Engineer: The target is ribonuclease VapC from Myxococcota: MSYLLDTCVVSEPTKPRPSAAVLAWLRSVDPDALHVSVITIGELERGIERLPDGARRRALRGWLEQLRGEATSRLLPVTDAVATEWGRLMAAAERRGAVLPVMDALIGATAIVHGLTVVTRNTSDIGRTGAAMLDPWHGA

The starting minibinder is: SKRHKKIIKFVNELSKDEEEQFYSLYYLLAFVYFFMKDEELFQELFSLFEEILKRYGNEEMEEAYETIKKLR

Here is the predicted structure of the unmutated complex.
């Protein structure tokens, strides 16, 4: 019973008006069961870099450093196994004539390799990977 | 715990810019509450957050304070 958090879930508590459903779900799970991909770290970094220079941007950078430190053993790299699974997912999608975005496929591949449930709002694209999913915005 | 001490060290090394301190503590309170579930650390950080708000505050920050206050 372990989870891979997508970017939207990880960042939700930093918003001015976070979803009550997402917050309730986060409170209901053991923090030790929560995993984050290095891809998600990269997406968070990209979002912070796009903010105007200022106090909020610097504060979010500090927050990202704390998240990275807390996640240490649960921060999942793109390994050989993940890249191999990614290749299989992409080829299978191509054979079906389906569009599977590269980053979503990497998230799905990570979840499949590690036996994790992807926690995301974007169930359409992740769903094309066959990874198990949970959408905490709509009744976890 | 080691994480508790690391977070306190981070807070002690924050910029003297009060706006940055405010946002850093706001984000950190949410992080500690939801991703660590460390009640003692949350209360320590909340006390610091209230001190910053007394010195540096506006309507937006008062709203953020009320949001975090509900978590206590």
């Amino acid at each position: 019973m372990s989870y891979l958090l997508d970017t939207c879930v990880v960042s939700e508590p930093t918003k001015p008006r976070p979803s009550a459903a997402v917050l309730a779900w986060l409170r209901s799970v053991d923090p030790d069961a929560l995993h984050v991909s290095v891809i998600t770290i990269g997406e968070l970094e990209r979002g912070i870099e796009r903010l105007p220079d200022g106090a909020r941007r610097r504060a979010l950078r500090g927050w990202l450093e704390q998240l990275r430190g807390e996640a240490t053993s649960r921060l999942l790299p793109v390994t050989d196994a993940v890249a191999t699974e990614w290749g299989r997912l992409m080829a299978a999608a191509e054979r079906r004539g389906a569009v599977l975005p590269v980053m979503d496929a990497l998230i799905g591949a990570t979840a499949i390799v590690h036996g994790l449930t992807v926690v995301t709002r974007n169930t359409s694209d992740i769903g094309r990977t066959g990874a198990a999913m949970l959408d905490p915005w709509h009744g976890a | 715990s080691k994480r508790h001490k690391k977070i306190i060290k981070f807070v002690n090394e924050l910029s003297k810019d009060e706006e940055e301190q405010f946002y850093s503590l706001y984000y950190l309170l949410a992080f500690v509450y939801f991703f660590m579930k460390d009640e003692e650390l949350f209360q320590e950080l909340f006390s610091l957050f209230e001190e910053i708000l007394k010195r540096y505050g506006n309507e937006e920050m008062e709203e953020a304070y009320e949001t975090i206050k509900k978590l206590r």

Analyst: All structures and binding effects here are model predictions, not experimental findings.

Engineer: The first step makes binder edits R3G, E20R, Y23L and F31R. What do the original residues touch?

Analyst: R3 meets target Q66, G69 and E70, E20 pairs with target R58, Y23 rests on target A55 and R56, and F31 on target Q66, L67 and E70. The step is a large predicted loss, with no reliable placement of the binder. Possibly R20 repels target R58 and R31 buries a charge. The starting design remains the parent.

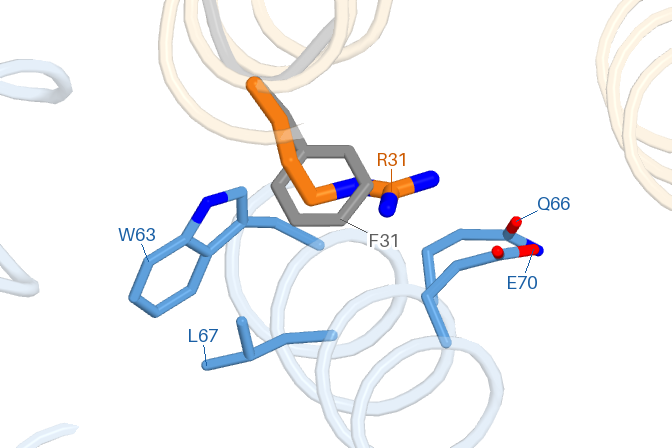
F31R beside target W63, Q66, L67 and E70, with the old side chain gray, the new one orange and target residues blue. Throughout, dashed lines are the polar contacts of just the one model drawn; the description keeps to bonds found in a majority of the models.

Engineer: What about F10D, Y23E, F31H and E39R? F10 lies against target G62, Y23 and F31 sit as before, and E39 has no stable partner.

Analyst: The calculation disfavors them. H31 keeps the old ring's neighbors, but D10 loses contact and E23 only grazes the target. Carboxylates probably make poor replacements for rings that cover surface.

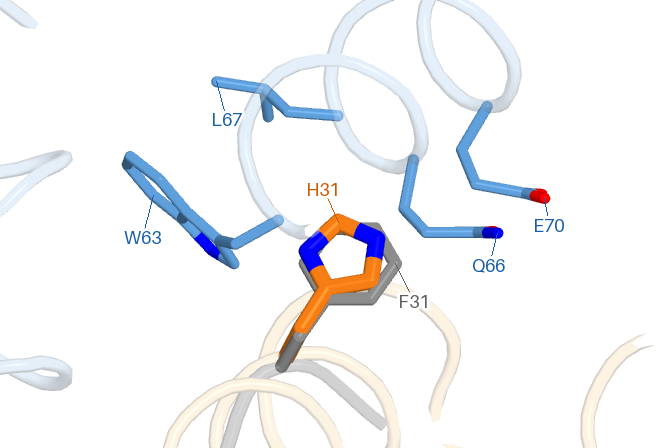
F31H with target W63, Q66, L67 and E70.

Engineer: Next are F10H and Y27M. Y27, in the binder's second helix, nestles among target T14, R56, A59, L60 and W63.

Analyst: They are predicted to be tolerated, without displacing the parent. H10 skims the target, while M27 retains the tyrosine's partners except R56. This largely nonpolar pocket seems to accept a flexible hydrophobic chain.

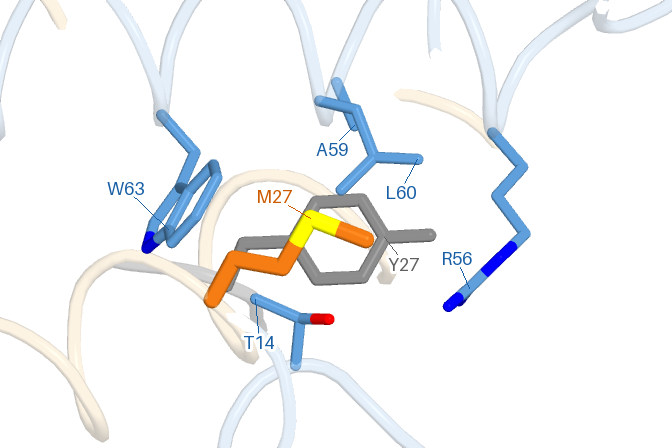
Y27M amid target T14, R56, A59, L60 and W63.

Engineer: And D17E, E20L, Y27R and E60A? D17 and E20 form salt bridges with target R58, Y27 fills that pocket, and E60 has no lasting contact.

Analyst: That design is far less likely to bind, by the model. No dependable complex emerges, so contacts cannot explain it. I suspect the charge that R27 would bring into the pocket.

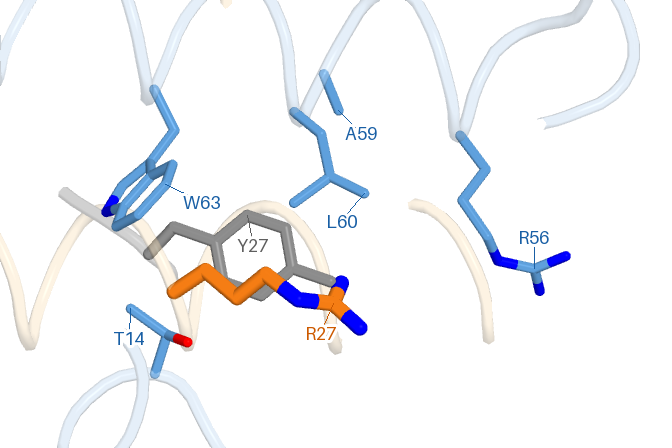
Y27R with target T14, R56, A59, L60 and W63.

Engineer: Suppose we take F31Y and F35L. F31 covers target Q66, L67 and E70, and F35 covers target L26 and L34.

Analyst: The prediction hardly moves, and the parent stays. Y31 still packs on target Q66 and L67 and hydrogen-bonds to the Q66 backbone, while L35 reaches only target L26. Both apparently retain enough nonpolar bulk.

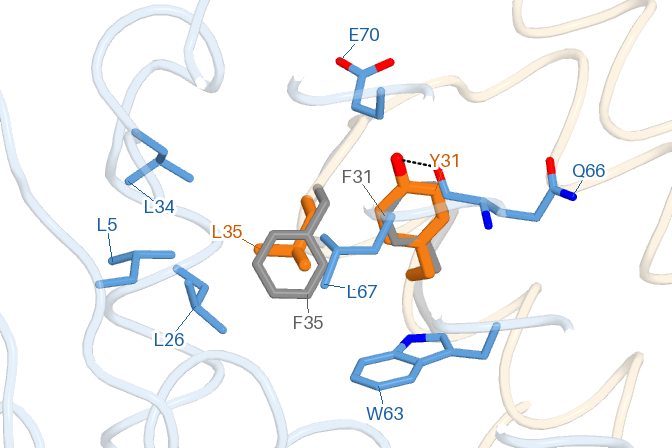
F35L and F31Y near target L5, L26, L34, W63, Q66, L67 and E70.

Engineer: How about L28A and F31K? Both old residues lean on target Q66.

Analyst: These are expected to hurt. A28 loses contact, and K31 bridges to target E70 but leaves L67, while binder R3 loses its own bridge to E70. The new ion pair may merely replace an old one, at the cost of hydrophobic packing.

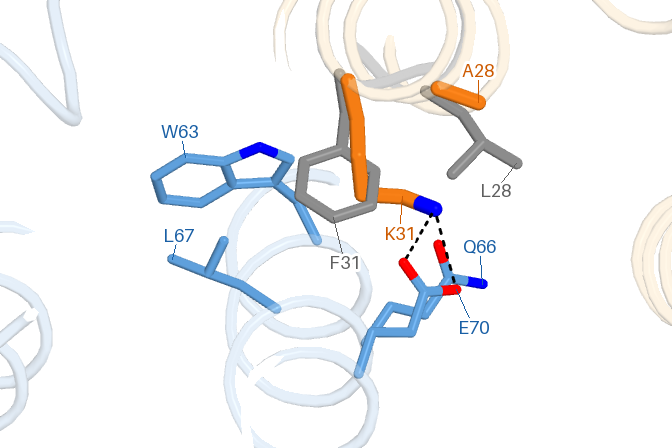
F31K and L28A with target W63, Q66, L67 and E70.

Engineer: Now R3K, I7L, Y23L and Y27R. R3 bonds to target Q66 and E70, I7 brushes Q66, and the tyrosines flank target R56.

Analyst: The calculation strongly disfavors this step. K3 keeps the salt bridge but not the backbone hydrogen bond, and L23 loses target A55. R27 enters the pocket close to target R56, so repulsion plausibly adds to the cost of burying a charge.

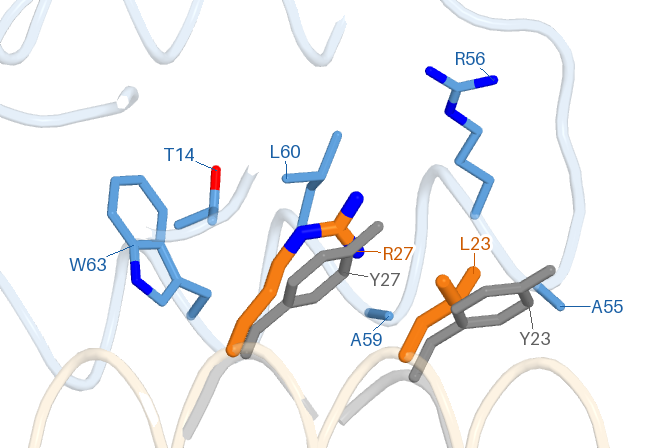
Y27R and Y23L with target T14, A55, R56, A59, L60 and W63.

Engineer: What of R3Q, E20I, Y23F and S47D? R3 and E20 pair with target E70 and R58, Y23 touches target A55 and R56, and S47 has no partner.

Analyst: There is no clear predicted change, so the parent stands. Q3 hydrogen-bonds to target Q66, I20 packs on target A55 and R58, and F23 stays on R56. The salt bridges from binder positions 3, 17 and 20 vanish, suggesting that neutral contacts can substitute.

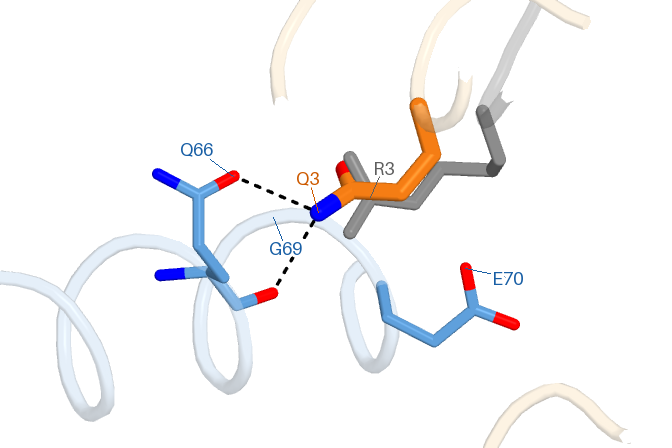
R3Q beside target Q66, G69 and E70.

Engineer: Then come F10Y and F35L, where the old rings touch target G62 and target L26 and L34, respectively.

Analyst: This is a predicted gain, and it becomes the parent. Y10 extends from target G62 to Q66, while L35 keeps only L26. The tyrosine's longer reach may be responsible, though neither edit appears alone.

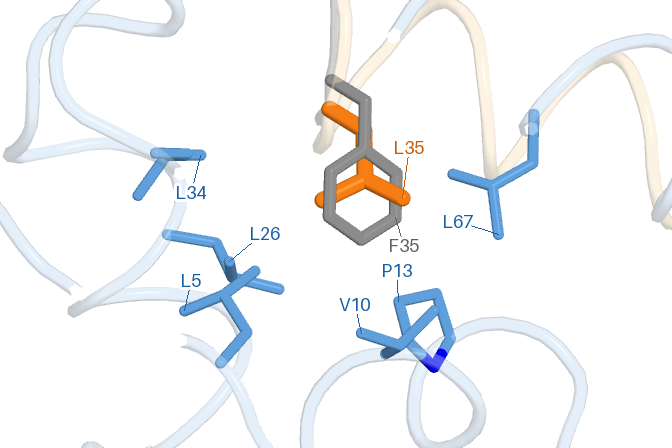
F35L near target L5, V10, P13, L26, L34 and L67.

Engineer: From there, consider E19W, K37Y, E39Q and T67I. E19 touches target A55, loop residue K37 bonds to the backbone of target R27 and V29, E39 now pairs with R27, and T67 is free.

Analyst: The set is predicted to be very damaging. Y37 bonds to target R27 but abandons the backbone, Q39 loses the salt bridge, and W19 and I67 make only glancing contact. Losing polar anchors around target R27 is a plausible cause.

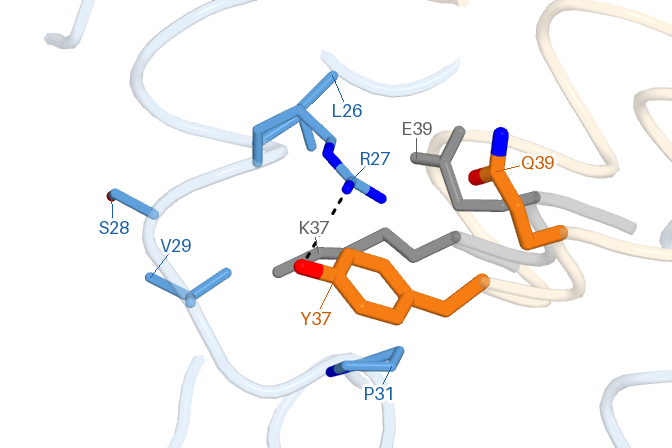
K37Y and E39Q by target L26, R27, S28, V29 and P31.

Engineer: What happens with I7V, E20V, Y33H and K37Q? I7 brushes target Q66, E20 pairs with target R58, Y33 meets target R27, and K37 holds the nearby backbone.

Analyst: The model rates it level with the parent, which stays. V20 packs on target A55, and H33 preserves the tyrosine's contacts. Q37 bonds to the backbone of target L26 and V29, so a neutral hydrogen-bond donor seems sufficient there.

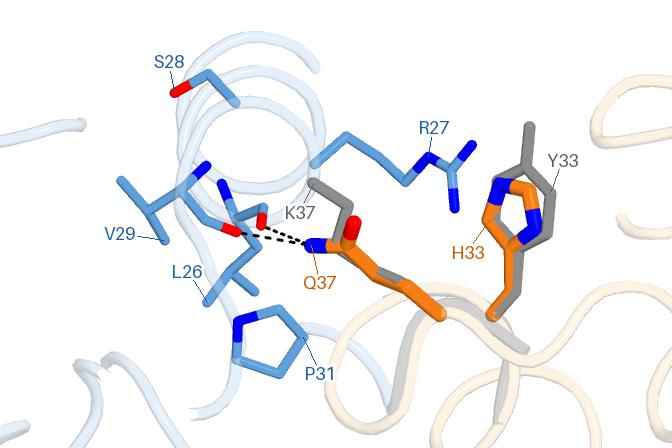
K37Q and Y33H with target L26, R27, S28, V29 and P31.

Engineer: Take R3K, E20R, Y26F and L28R. R3 and E20 bridge to target E70 and R58, Y26 skims target T14 through P16, and L28 touches target Q66.

Analyst: A large predicted loss follows. K3 keeps its bridge and R28 bonds to target Q66, but binder Y10 loses its packing. R20 sits close to target R58, probably turning attraction into repulsion.

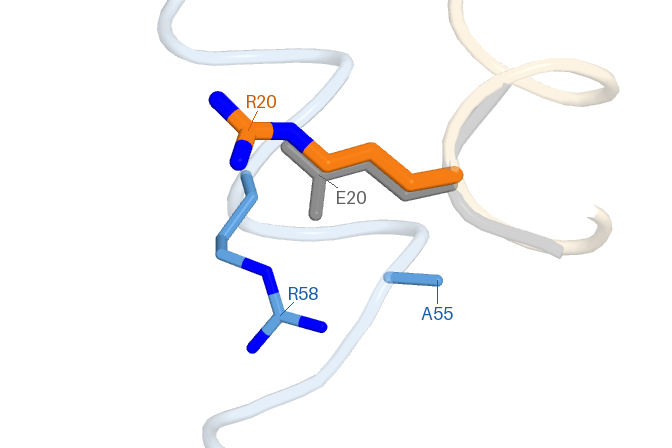
E20R beside target A55 and R58.

Engineer: And E20R with Y26F, Y33F and E63R? E20 and Y26 are as before, Y33 lies on target R27, and E63 pairs with target R17.

Analyst: These are expected to hurt badly. The phenylalanines pack on target K15 and R27, but R20 and R63 now face target R58 and R17. Reversing those salt bridges is the likeliest explanation.

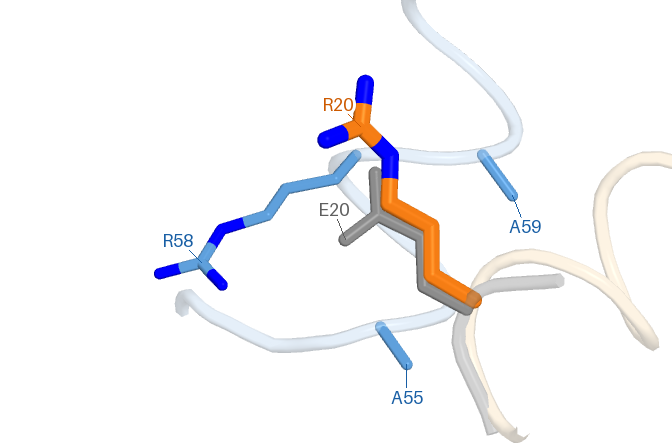
E20R with target A55, R58 and A59.

Engineer: Next, R3K, F34Q, K37M and E39G. F34 sits among target P13, L23, L26 and R27. R3 pairs with target E70, while K37 and E39 hold target R27.

Analyst: Binding becomes much less likely, by the model. Q34 keeps the same neighbors, but its amide probably suits that greasy patch poorly. M37 cannot donate the backbone hydrogen bonds and G39 loses the salt bridge, so the cost may be shared.

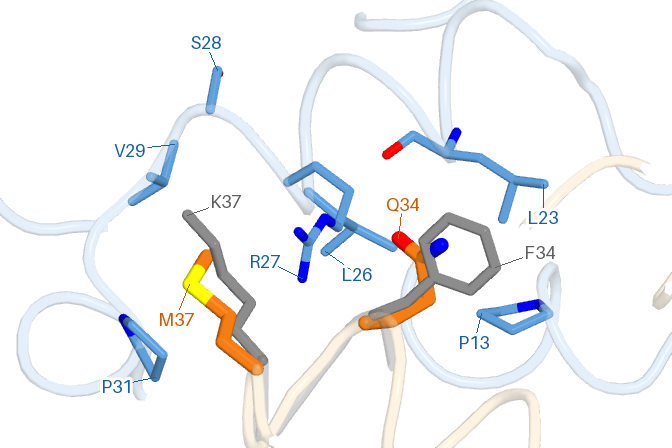
F34Q and K37M with target P13, L23, L26, R27, S28, V29 and P31.

Engineer: How do E20I, Y26F, A64Y and T67Y fare? E20 pairs with target R58 and Y26 skims target T14. A64 and T67, in the binder's fourth helix, have no steady partners.

Analyst: The calculation favors them, making this the parent. Y67 packs on target P13, P16, P18 and L23 and hydrogen-bonds to the P13 backbone. Y64 meets target P16 and R56, F26 settles on T14, and I20 on A55. Aromatic rings pack well against prolines, which likely helps here.

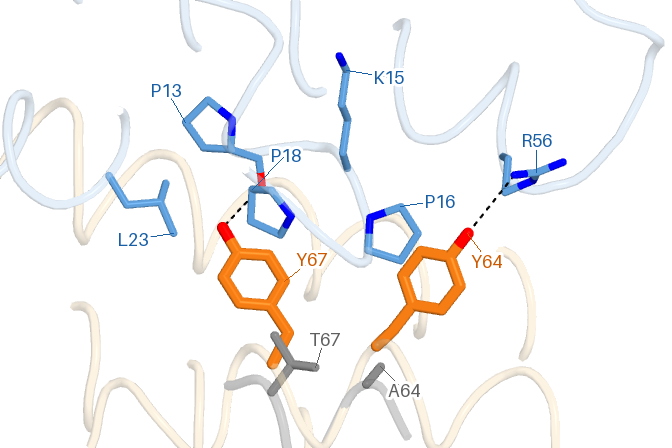
T67Y and A64Y with target P13, K15, P16, P18, L23 and R56.

Engineer: What about S47E, E63A, Y67F and K70S? E63 touches target P16 and R17, Y67 covers the prolines, and S47 and K70 are free.

Analyst: That is a predicted loss. A63 loses contact, and F67 retains only target P18 and L23. The tyrosine hydroxyl may seat the ring through its backbone bond, although E63A could also account for the result.

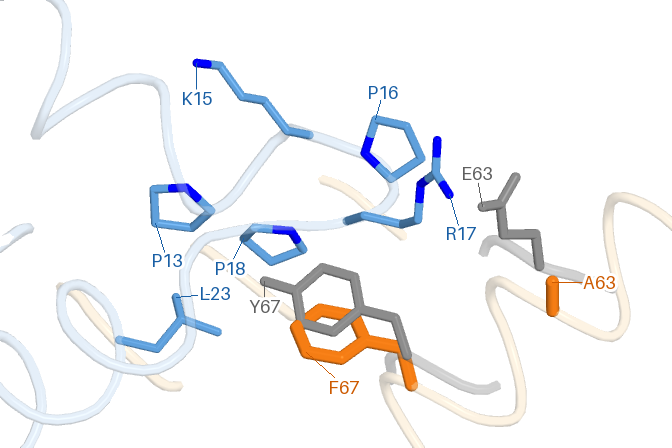
Y67F and E63A with target P13, K15, P16, R17, P18 and L23.

Engineer: Now R3A, I20V, M36A and Y67I. R3 and M36 touch target E70, I20 touches target A55, and Y67 sits as before.

Analyst: They are predicted to be severely damaging. V20 holds its place, but A3, A36 and I67 hardly reach the target, and binder F31 and F34 lose some packing. Shortening side chains at separate sites probably loosens the whole interface.

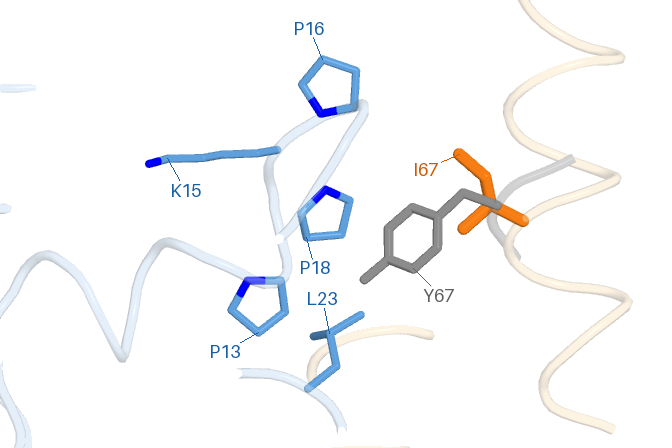
Y67I near target P13, K15, P16, P18 and L23.

Engineer: Consider R3Q, F31L, K37H and Q43D. R3 bonds to target Q66 and E70, F31 spans target W63, Q66, L67 and E70, K37 bonds to the backbone of target R27 and V29, and Q43 is free.

Analyst: This is predicted to be advantageous and becomes the parent. Q3 bonds to both backbone and side chain of target Q66, L31 packs on Q66 and L67, and H37 bonds to the target L26 backbone. Binder I7 also settles on Q66. A closer fit there may help, but no edit can be credited alone.

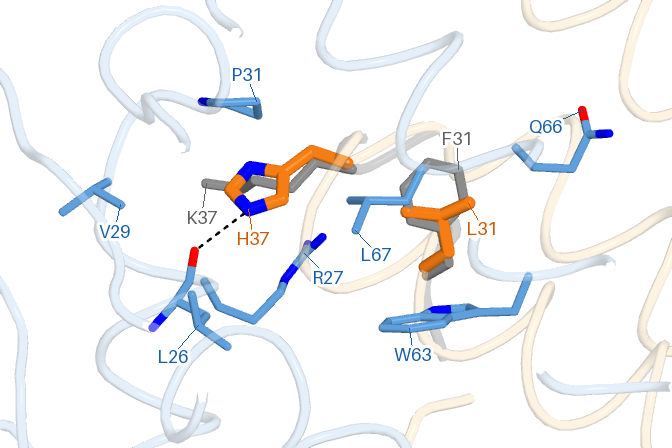
K37H and F31L with target L26, R27, V29, P31, W63, Q66 and L67.

Engineer: And Y33H, H37K, Y64A and Y67K? Y33 and H37 lie against target R27, while Y64 and Y67 cover target P16 and its surroundings.

Analyst: The calculation disfavors this step. H33 and K37 still hydrogen-bond to the target, but A64 loses contact and K67 makes only a bond to the target P16 backbone. Uncovering the prolines is the probable cost.

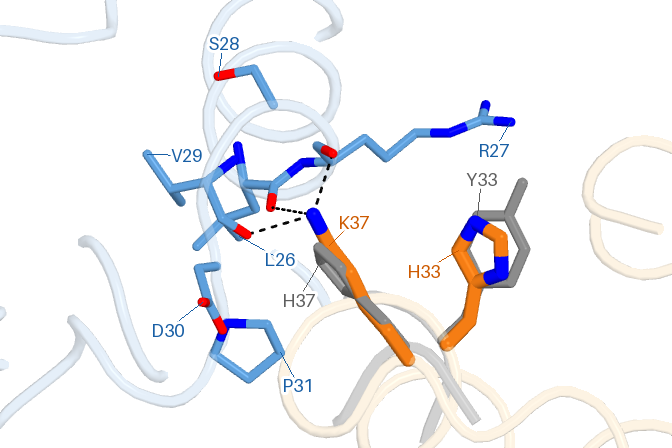
H37K and Y33H with target L26, R27, S28, V29, D30 and P31.

Engineer: Which design comes out best overall?

Analyst: The one carrying R3Q, F10Y, E20I, Y26F, F31L, F35L, K37H, Q43D, A64Y and T67Y. It has a confidently modelled interface and a large predicted gain over the start.

Its sequence is: SKQHKKIIKYVNELSKDEEIQFYSLFYLLALVYFLMHDEELFDELFSLFEEILKRYGNEEMEEYYEYIKKLR

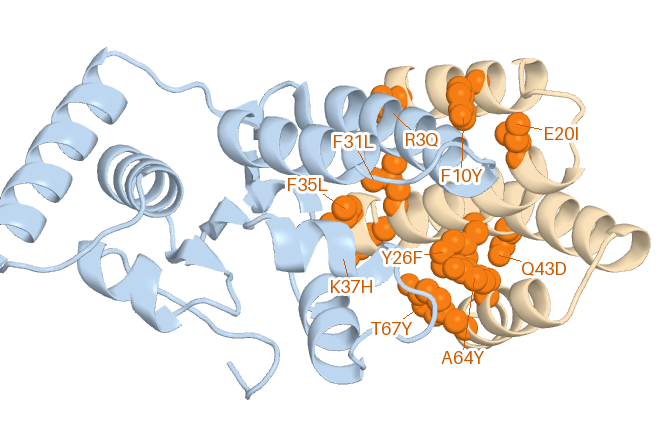
The whole final complex, with the target pale blue, the binder pale orange and side chains that differ from the start as orange spheres.

Engineer: So what does this target want from a binder?

Analyst: The predictions favor a hydrophobic core on the binder's second helix: tyrosine or methionine at 27 against target L60 and W63, leucine, phenylalanine or tyrosine at 31 against L67, and phenylalanine at 34 against P13, L23 and L26. Around it, they favor tyrosines at binder 64 and 67 over the target's prolines, and at 10 over G62 and Q66.

At the edges, they favor hydrogen-bond donors that reach the target backbone, such as glutamine at binder 3 and histidine at 37, and glutamates at 39 and 63 facing target R27 and R17. Binder 20 accepts glutamate or isoleucine.

Avoid positive charge at binder 20, 27 or 63, near the target's arginines, as well as polar replacements in the core and shortened side chains at the anchors. Since every step combines edits, these preferences remain inferences.